# Substitutions in a minibinder against 6-carboxy-5,6,7,8-tetrahydropterin synthase

The target is bacterial 6-carboxy-5,6,7,8-tetrahydropterin synthase.

Target sequence: MTLQIVLARKEHFCASHRLYNPDCDEEWNRHTYGPCSNPNGHGHNYFIEVYVAGITDPLTGMVMNLTDLKKILQTVILDNVDHKHLNLDVPFLQGIIPTTENVANAFWKELDPHFPNGSLKKLVLHETDKNWVEISR

Starting minibinder: DEDEEFNKKAFEIQKELVKLMQKLAKEGLAKELRIDLEMDEDGEGPEAEISVELDDKVSKKDKERVDSLIEELEDLLN

Modelled complex:
């Protein structure tokens, strides 16, 4: 007797970043990341998708309030990254090389505690129309 | 404030829709409720798209009630 309830929210943000490992020299970084290691950075229009599903709350019968999903994504992620430099302006990315994979994983770690037990099911982060990362539970 | 009151209205409609869908699921007549929220790139603002998976045996009355709740919730979210 279990209804599947799926809530999805899709948002976009713009941010700049640099792919650079400070433990390696400039030649290694240039060889490894190429143009993405440009010291002045570069930017993308990111697209993020968040999917929430799971066991309903006995009191409300819902996985989550739709406005709470909006607020969580806005306050936990978008307010911290939109129009920001991912290497410099985002505390939860400090010390992380901001590849799409690492950024997506960091977003997952920041978001997951805000959702009822295991209800965050999937996160998709698009760096471009052709480059994306999917994390699922 | 007015945004808080509007959010409470949407929440009440969401609860009613989920309650009906759970009743139908208990009867073996519903499997899924899906709510997708995204910006409409063609410029009319955010779009909510709500879809359900209902068995063909669902009464017309129940289907009309589900459809009505979906429409009302989409109106509040869009």
């Amino acid at each position: 007797m279990t209804l599947q309830i799926v809530l999805a929210r899709k948002e976009h943000f713009c941010a700049s970043h640099r792919l650079y490992n400070p433990d390696c020299d400039e030649e290694w970084n240039r060889h490894t990341y190429g143009p993405c290691s440009n010291p002045n950075g570069h930017g993308h229009n990111y697209f993020i998708e968040v999917y929430v599903a799971g066991i309903t709350d006995p009191l409300t019968g819902m996985v989550m309030n739709l406005t709470d999903l909006k607020k969580i994504l806005q306050t936990v992620i978008l307010d911290n990254v939109d129009h920001k430099h991912l290497n410099l302006d985002v505390p939860f990315l400090q010390g992380i090389i901001p590849t799409t994979e690492n950024v997506a994983n960091a977003f997952w770690k920041e978001l997951d505690p805000h959702f009822p037990n295991g209800s965050l099911k999937k996160l998709v982060l698009h760096e471009t129309d052709k480059n994306w990362v999917e994390i699922s539970r | 404030d007015e945004d808080e009151e509007f959010n409470k209205k949407a929440f009440e409609i969401q609860k009613e829709l989920v309650k009906l869908m759970q009743k139908l699921a208990k009867e073996g007549l519903a499997k899924e409720l899906r709510i997708d929220l995204e910006m409409d790139e063609d410029g009319e603002g955010p779009e909510a798209e709500i879809s359900v998976e209902l068995d063909d045996k669902v009464s017309k009355k129940d289907k009309e009630r589900v459809d009505s709740l979906i429409e009302e919730l989409e109106d509040l979210l869009n």

All structures and binding changes here come from a computational model that scores predicted interfaces, not from measurements.

## Step 1: F11M

The predicted effect of F11M is neutral, so the starting design remains the parent. In the binder's first helix, F11 rests against target loop residues M62 and N65. Methionine keeps only the N65 contact, which suggests that an aromatic ring is optional here.

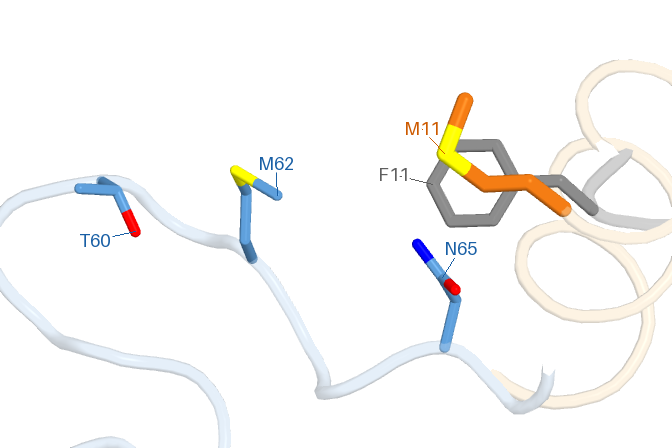
F11M near target T60, M62 and N65, with the old side chain gray, the new one orange and target residues blue. Dashes in these pictures mark polar contacts in a single prediction; the description keeps to bonds found in a majority of the models.

## Step 2: F11W

F11W scores about level with the parent and is dropped. Tryptophan reaches the same target residues, M62 and N65, while binder L77 loses contact with target L66. The larger ring seems to fit without adding anything.

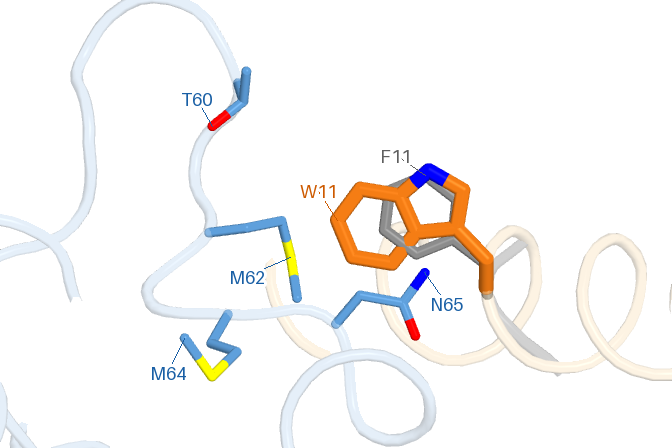
F11W beside target T60, M62, M64 and N65.

## Step 3: K15I

With K15I the modelled interaction is essentially unchanged, and the parent stays. One helical turn beyond position 11, lysine lies against target M62. The shorter isoleucine makes no steady target contact, so that packing probably contributes little.

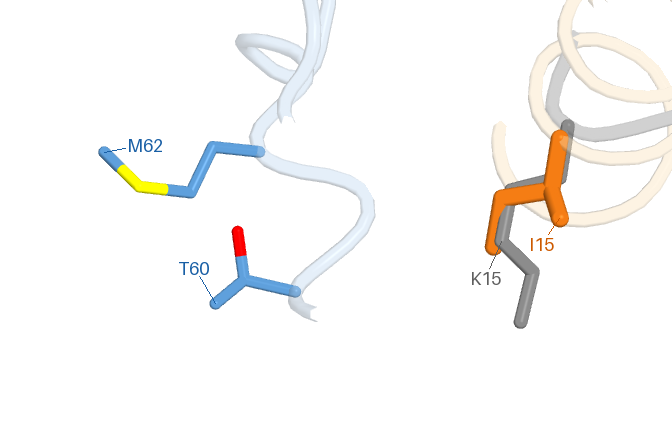
K15I with target T60 and M62.

## Step 4: A25L

A25L is computed to be strongly unfavorable and is discarded. Late in the first helix, A25 packs against target L3; with leucine, the binder has no reliably predicted placement. A likely explanation is that the space suits a methyl group but little more.

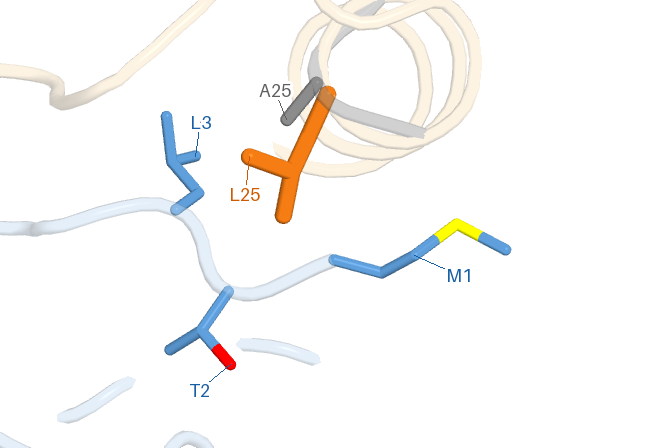
A25L near target M1, T2 and L3, with the variant laid onto the parent's pose.

## Step 5: K26Y

K26Y is computed to be neutral and is not kept. Both side chains only graze target M1 from the first helix, consistent with a peripheral position. Elsewhere, the salt bridge from binder E38 to target K10 disappears at no evident net cost.

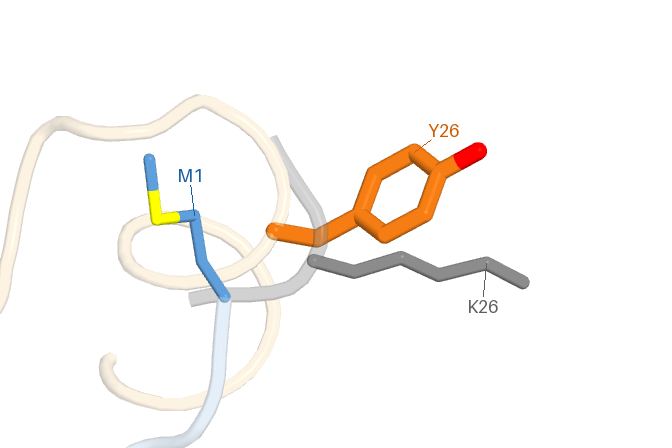
K26Y next to target M1.

## Step 6: L37W+M39E

The modelled interaction gets stronger with L37W+M39E, which becomes the parent. Position 37 lies in a binder strand that pairs with a target strand. Tryptophan preserves leucine's backbone hydrogen bonds to target A8 and K10 and its packing with R9 and L66, and also reaches T67 and K70 on the target's helix.

In the following binder loop, M39 only brushes target K10. Glutamate forms a salt bridge with target R9 and a backbone hydrogen bond with K10, though it also lies against the like-charged E11. The salt bridge from binder E38 to target K10 is lost. Either substitution, or both, could explain the gain.

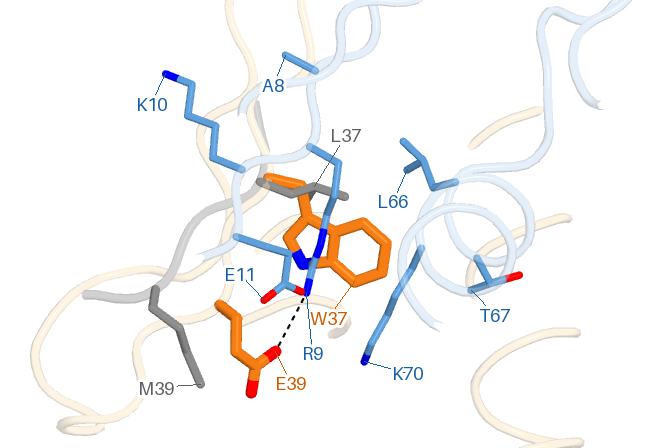
L37W+M39E with target A8 to E11, L66, T67 and K70.

## Step 7: L73S

L73S is inferior by the score, so leucine stays. In the binder's second helix, L73 makes marginal contact with target L66, and serine has no steady target contact. Binder R34 gains target Y51, but binder N7 loses target T67, and binder Q14 loses its hydrogen bond to target M64 and its packing with L66. Leucine may help hold the first helix in position.

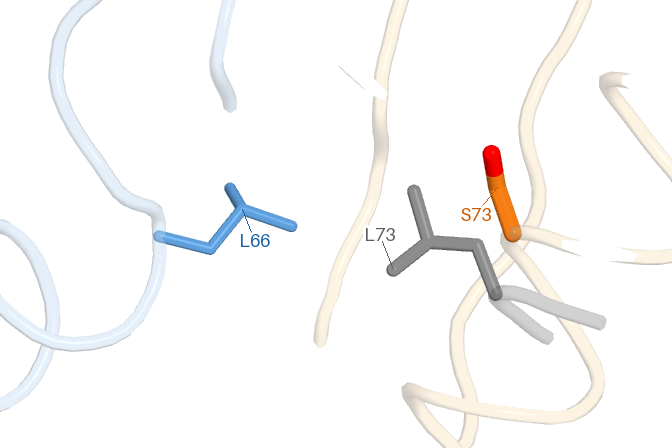
L73S near target L66.

## Step 8: V18T

The predicted effect of V18T is positive, and it is carried forward. In the parent's first helix, valine packs against target I5; threonine instead meets M62. Binder F6 and K15 also gain contacts with target T67 and T60, respectively. Threonine is similar in size but more polar, and its hydroxyl has no predicted hydrogen bond to the target, so the benefit may come from how the helix settles.

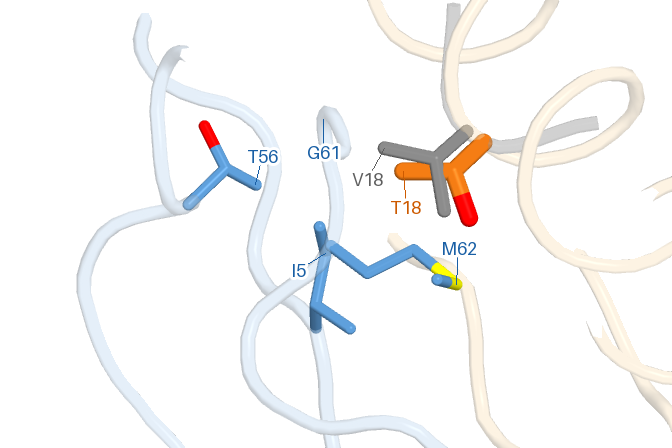
V18T among target I5, T56, G61 and M62.

## Step 9: D36M+L73Y

D36M+L73Y is computed to be unfavorable, leaving the parent in place. On the binder strand, D36 skims target A8 and K10, whereas methionine packs with A8, R9 and Y51. Tyrosine at 73 firms up the contact with target L66. However, binder F6, Q14 and K15 lose their packing with target T67, L66 and T60, respectively. Those losses may outweigh the local gains, but neither substitution can be singled out.

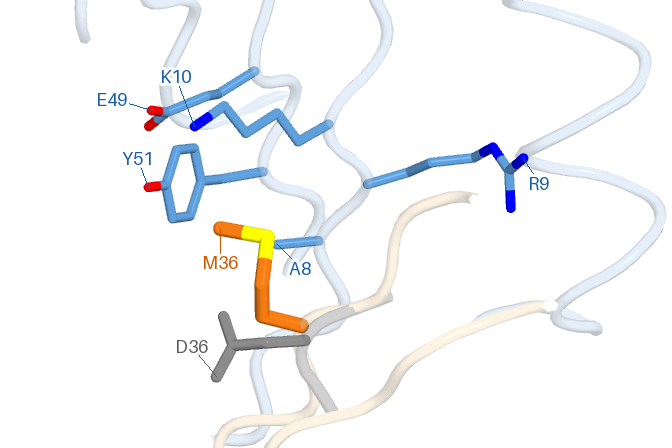
D36M with target A8, R9, K10, E49 and Y51.

## Step 10: M21F

The modelled interaction weakens with M21F, which is set aside. From the first helix, methionine touches target L3, while phenylalanine meets Q4 and I5. Binder L33 gains target I5, but binder K15 loses target T60, and the backbone hydrogen bond from binder K31 to target Q4 disappears. The rigid ring may pry open this end of the strand pairing.

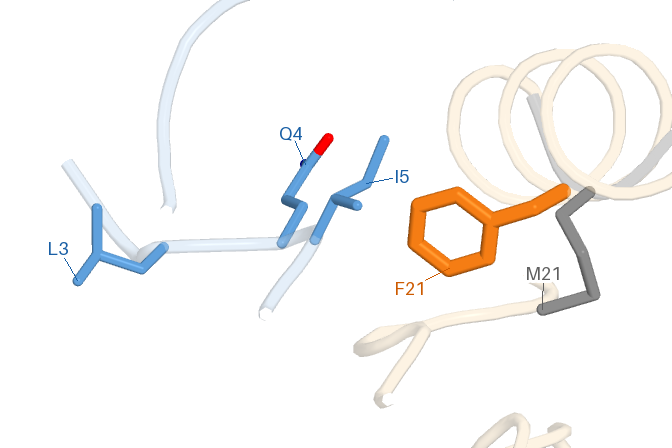
M21F beside target L3, Q4 and I5.

## Step 11: W37L

Restoring leucine with W37L has a negative predicted effect, so tryptophan stays. Leucine keeps the backbone bonds and the packing with target R9 and L66, but falls short of T67 and K70. Binder F6 also loses target T67, and binder E39 loses its backbone bond to target K10 and its contact with E11. This reversal shows that tryptophan itself contributes in this parent, probably by spanning the target's strand and helix.

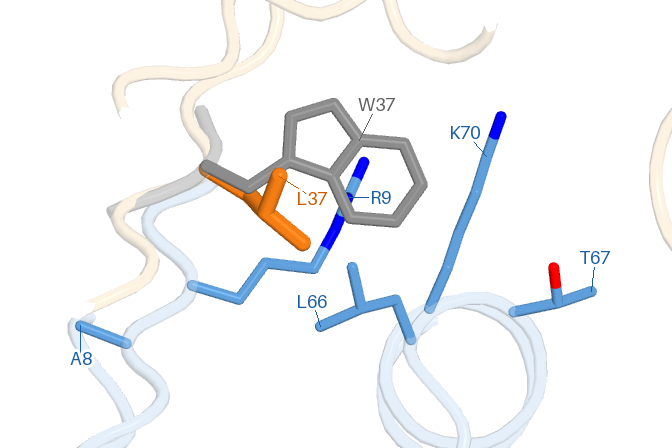
W37L with target A8, R9, L66, T67 and K70.

## Step 12: L77R

L77R is far inferior by the score and is rejected. Near the end of the second helix, L77 only grazes target L66 in this parent, yet the arginine variant has no dependable predicted pose. So light a contact hardly explains the drop; a long, charged side chain may disrupt nonpolar packing nearby.

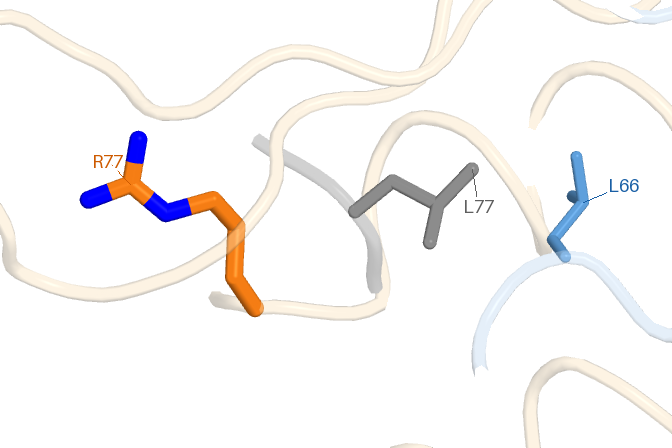
L77R near target L66, with the variant laid onto the parent's pose.

## Step 13: Q14F

The modelled interaction gets much weaker with Q14F, so glutamine is retained. From the first helix, Q14 packs with target M62 and L66 and hydrogen-bonds to the backbones of M64 and L66. Phenylalanine keeps only the L66 packing, and binder F6, F11 and K15 lose contacts too. The ring cannot replace the amide's hydrogen bonds, which probably anchor the helix.

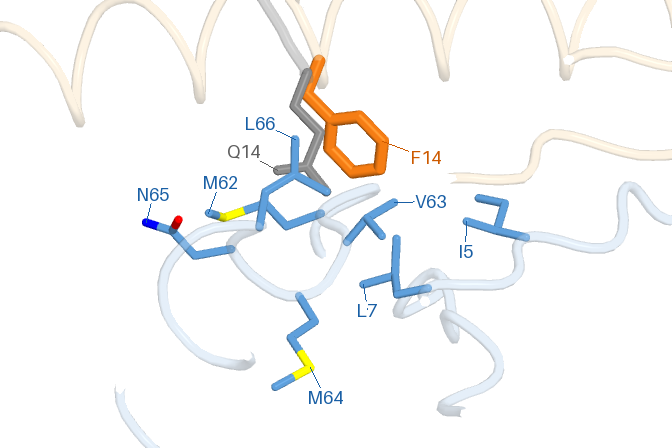
Q14F with target I5, L7 and M62 to L66.

## Step 14: E41S

E41S is superior by the score and joins the parent. In the binder loop, glutamate packs against target H12, which serine only skims; binder K15 also loses target T60. The contacts do not explain the improvement, although removing a negative charge from this acidic loop might help.

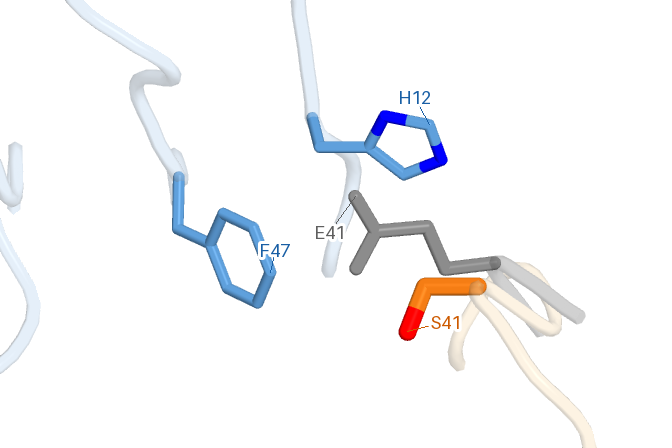
E41S near target H12 and F47.

## Step 15: E39P

The predicted effect of E39P is strongly negative, and the parent stands. Proline packs against target K10 and E11 but gives up the R9 salt bridge and the backbone hydrogen bond to K10. Lacking both a charge and a backbone NH, it probably suits this loop poorly, even though the like-charge encounter with target E11 is gone.

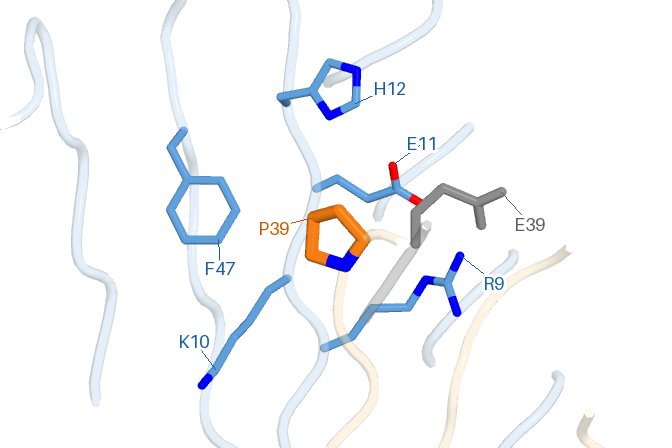
E39P with target R9 to H12 and F47.

## Step 16: F11L+W37Q

F11L+W37Q is computed to be unfavorable and is not adopted. Leucine at 11 keeps target M62 and adds N65. Glutamine at 37 holds the backbone bonds and target L66 but loses R9, T67 and K70. Binder L77 gains target L66, while binder T18 loses target M62. Earlier steps point toward the missing tryptophan, though this pair cannot separate the causes.

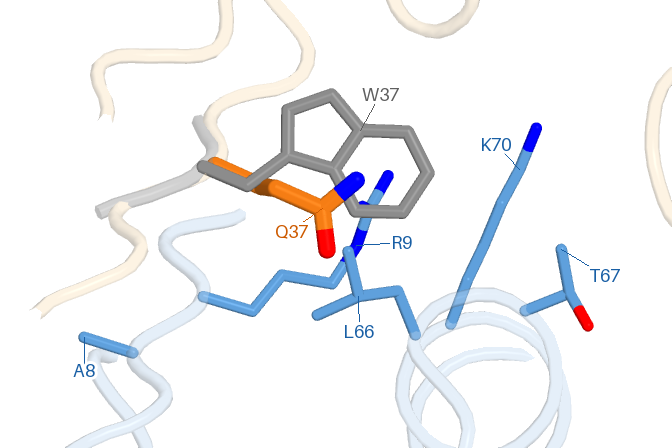
W37Q with target A8, R9, L66, T67 and K70.

## What the target wants from a binder

The best design carries V18T+L37W+M39E+E41S. It is far superior to the start by the score, and its interface is predicted with confidence.

Final minibinder: DEDEEFNKKAFEIQKELTKLMQKLAKEGLAKELRIDWEEDSDGEGPEAEISVELDDKVSKKDKERVDSLIEELEDLLN

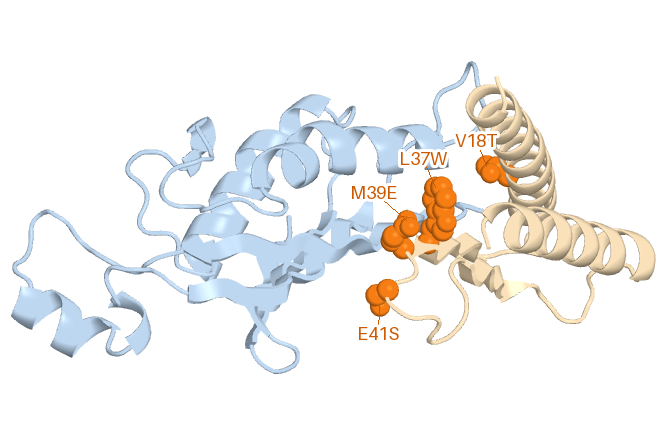
The final complex, with the target pale blue, the binder pale orange and side chains that differ from the start as orange spheres.

The predictions favor a binder that pairs backbone to backbone with target Q4, V6, A8 and K10, through binder positions 31, 33, 35, 37 and 39. Along that edge, they favor a large aromatic at 37 to cover target R9, L66, T67 and K70. Glutamate at 39, facing target R9, does much better than proline, and serine beats glutamate at 41.

On the binder's first helix, the preference is for glutamine at 14 to hydrogen-bond with the target backbone and threonine at 18 against target M62. Flexible methionine at 21 and small alanine at 25 suit target L3. Positions 11, 15 and 26 tolerate the single substitutions tried, without benefit.

The predictions argue against extra bulk at 25, phenylalanine at 14 or 21, and proline at 39. They also disfavor trading the leucines at 73 and 77 for polar or charged residues, however lightly those leucines touch the target.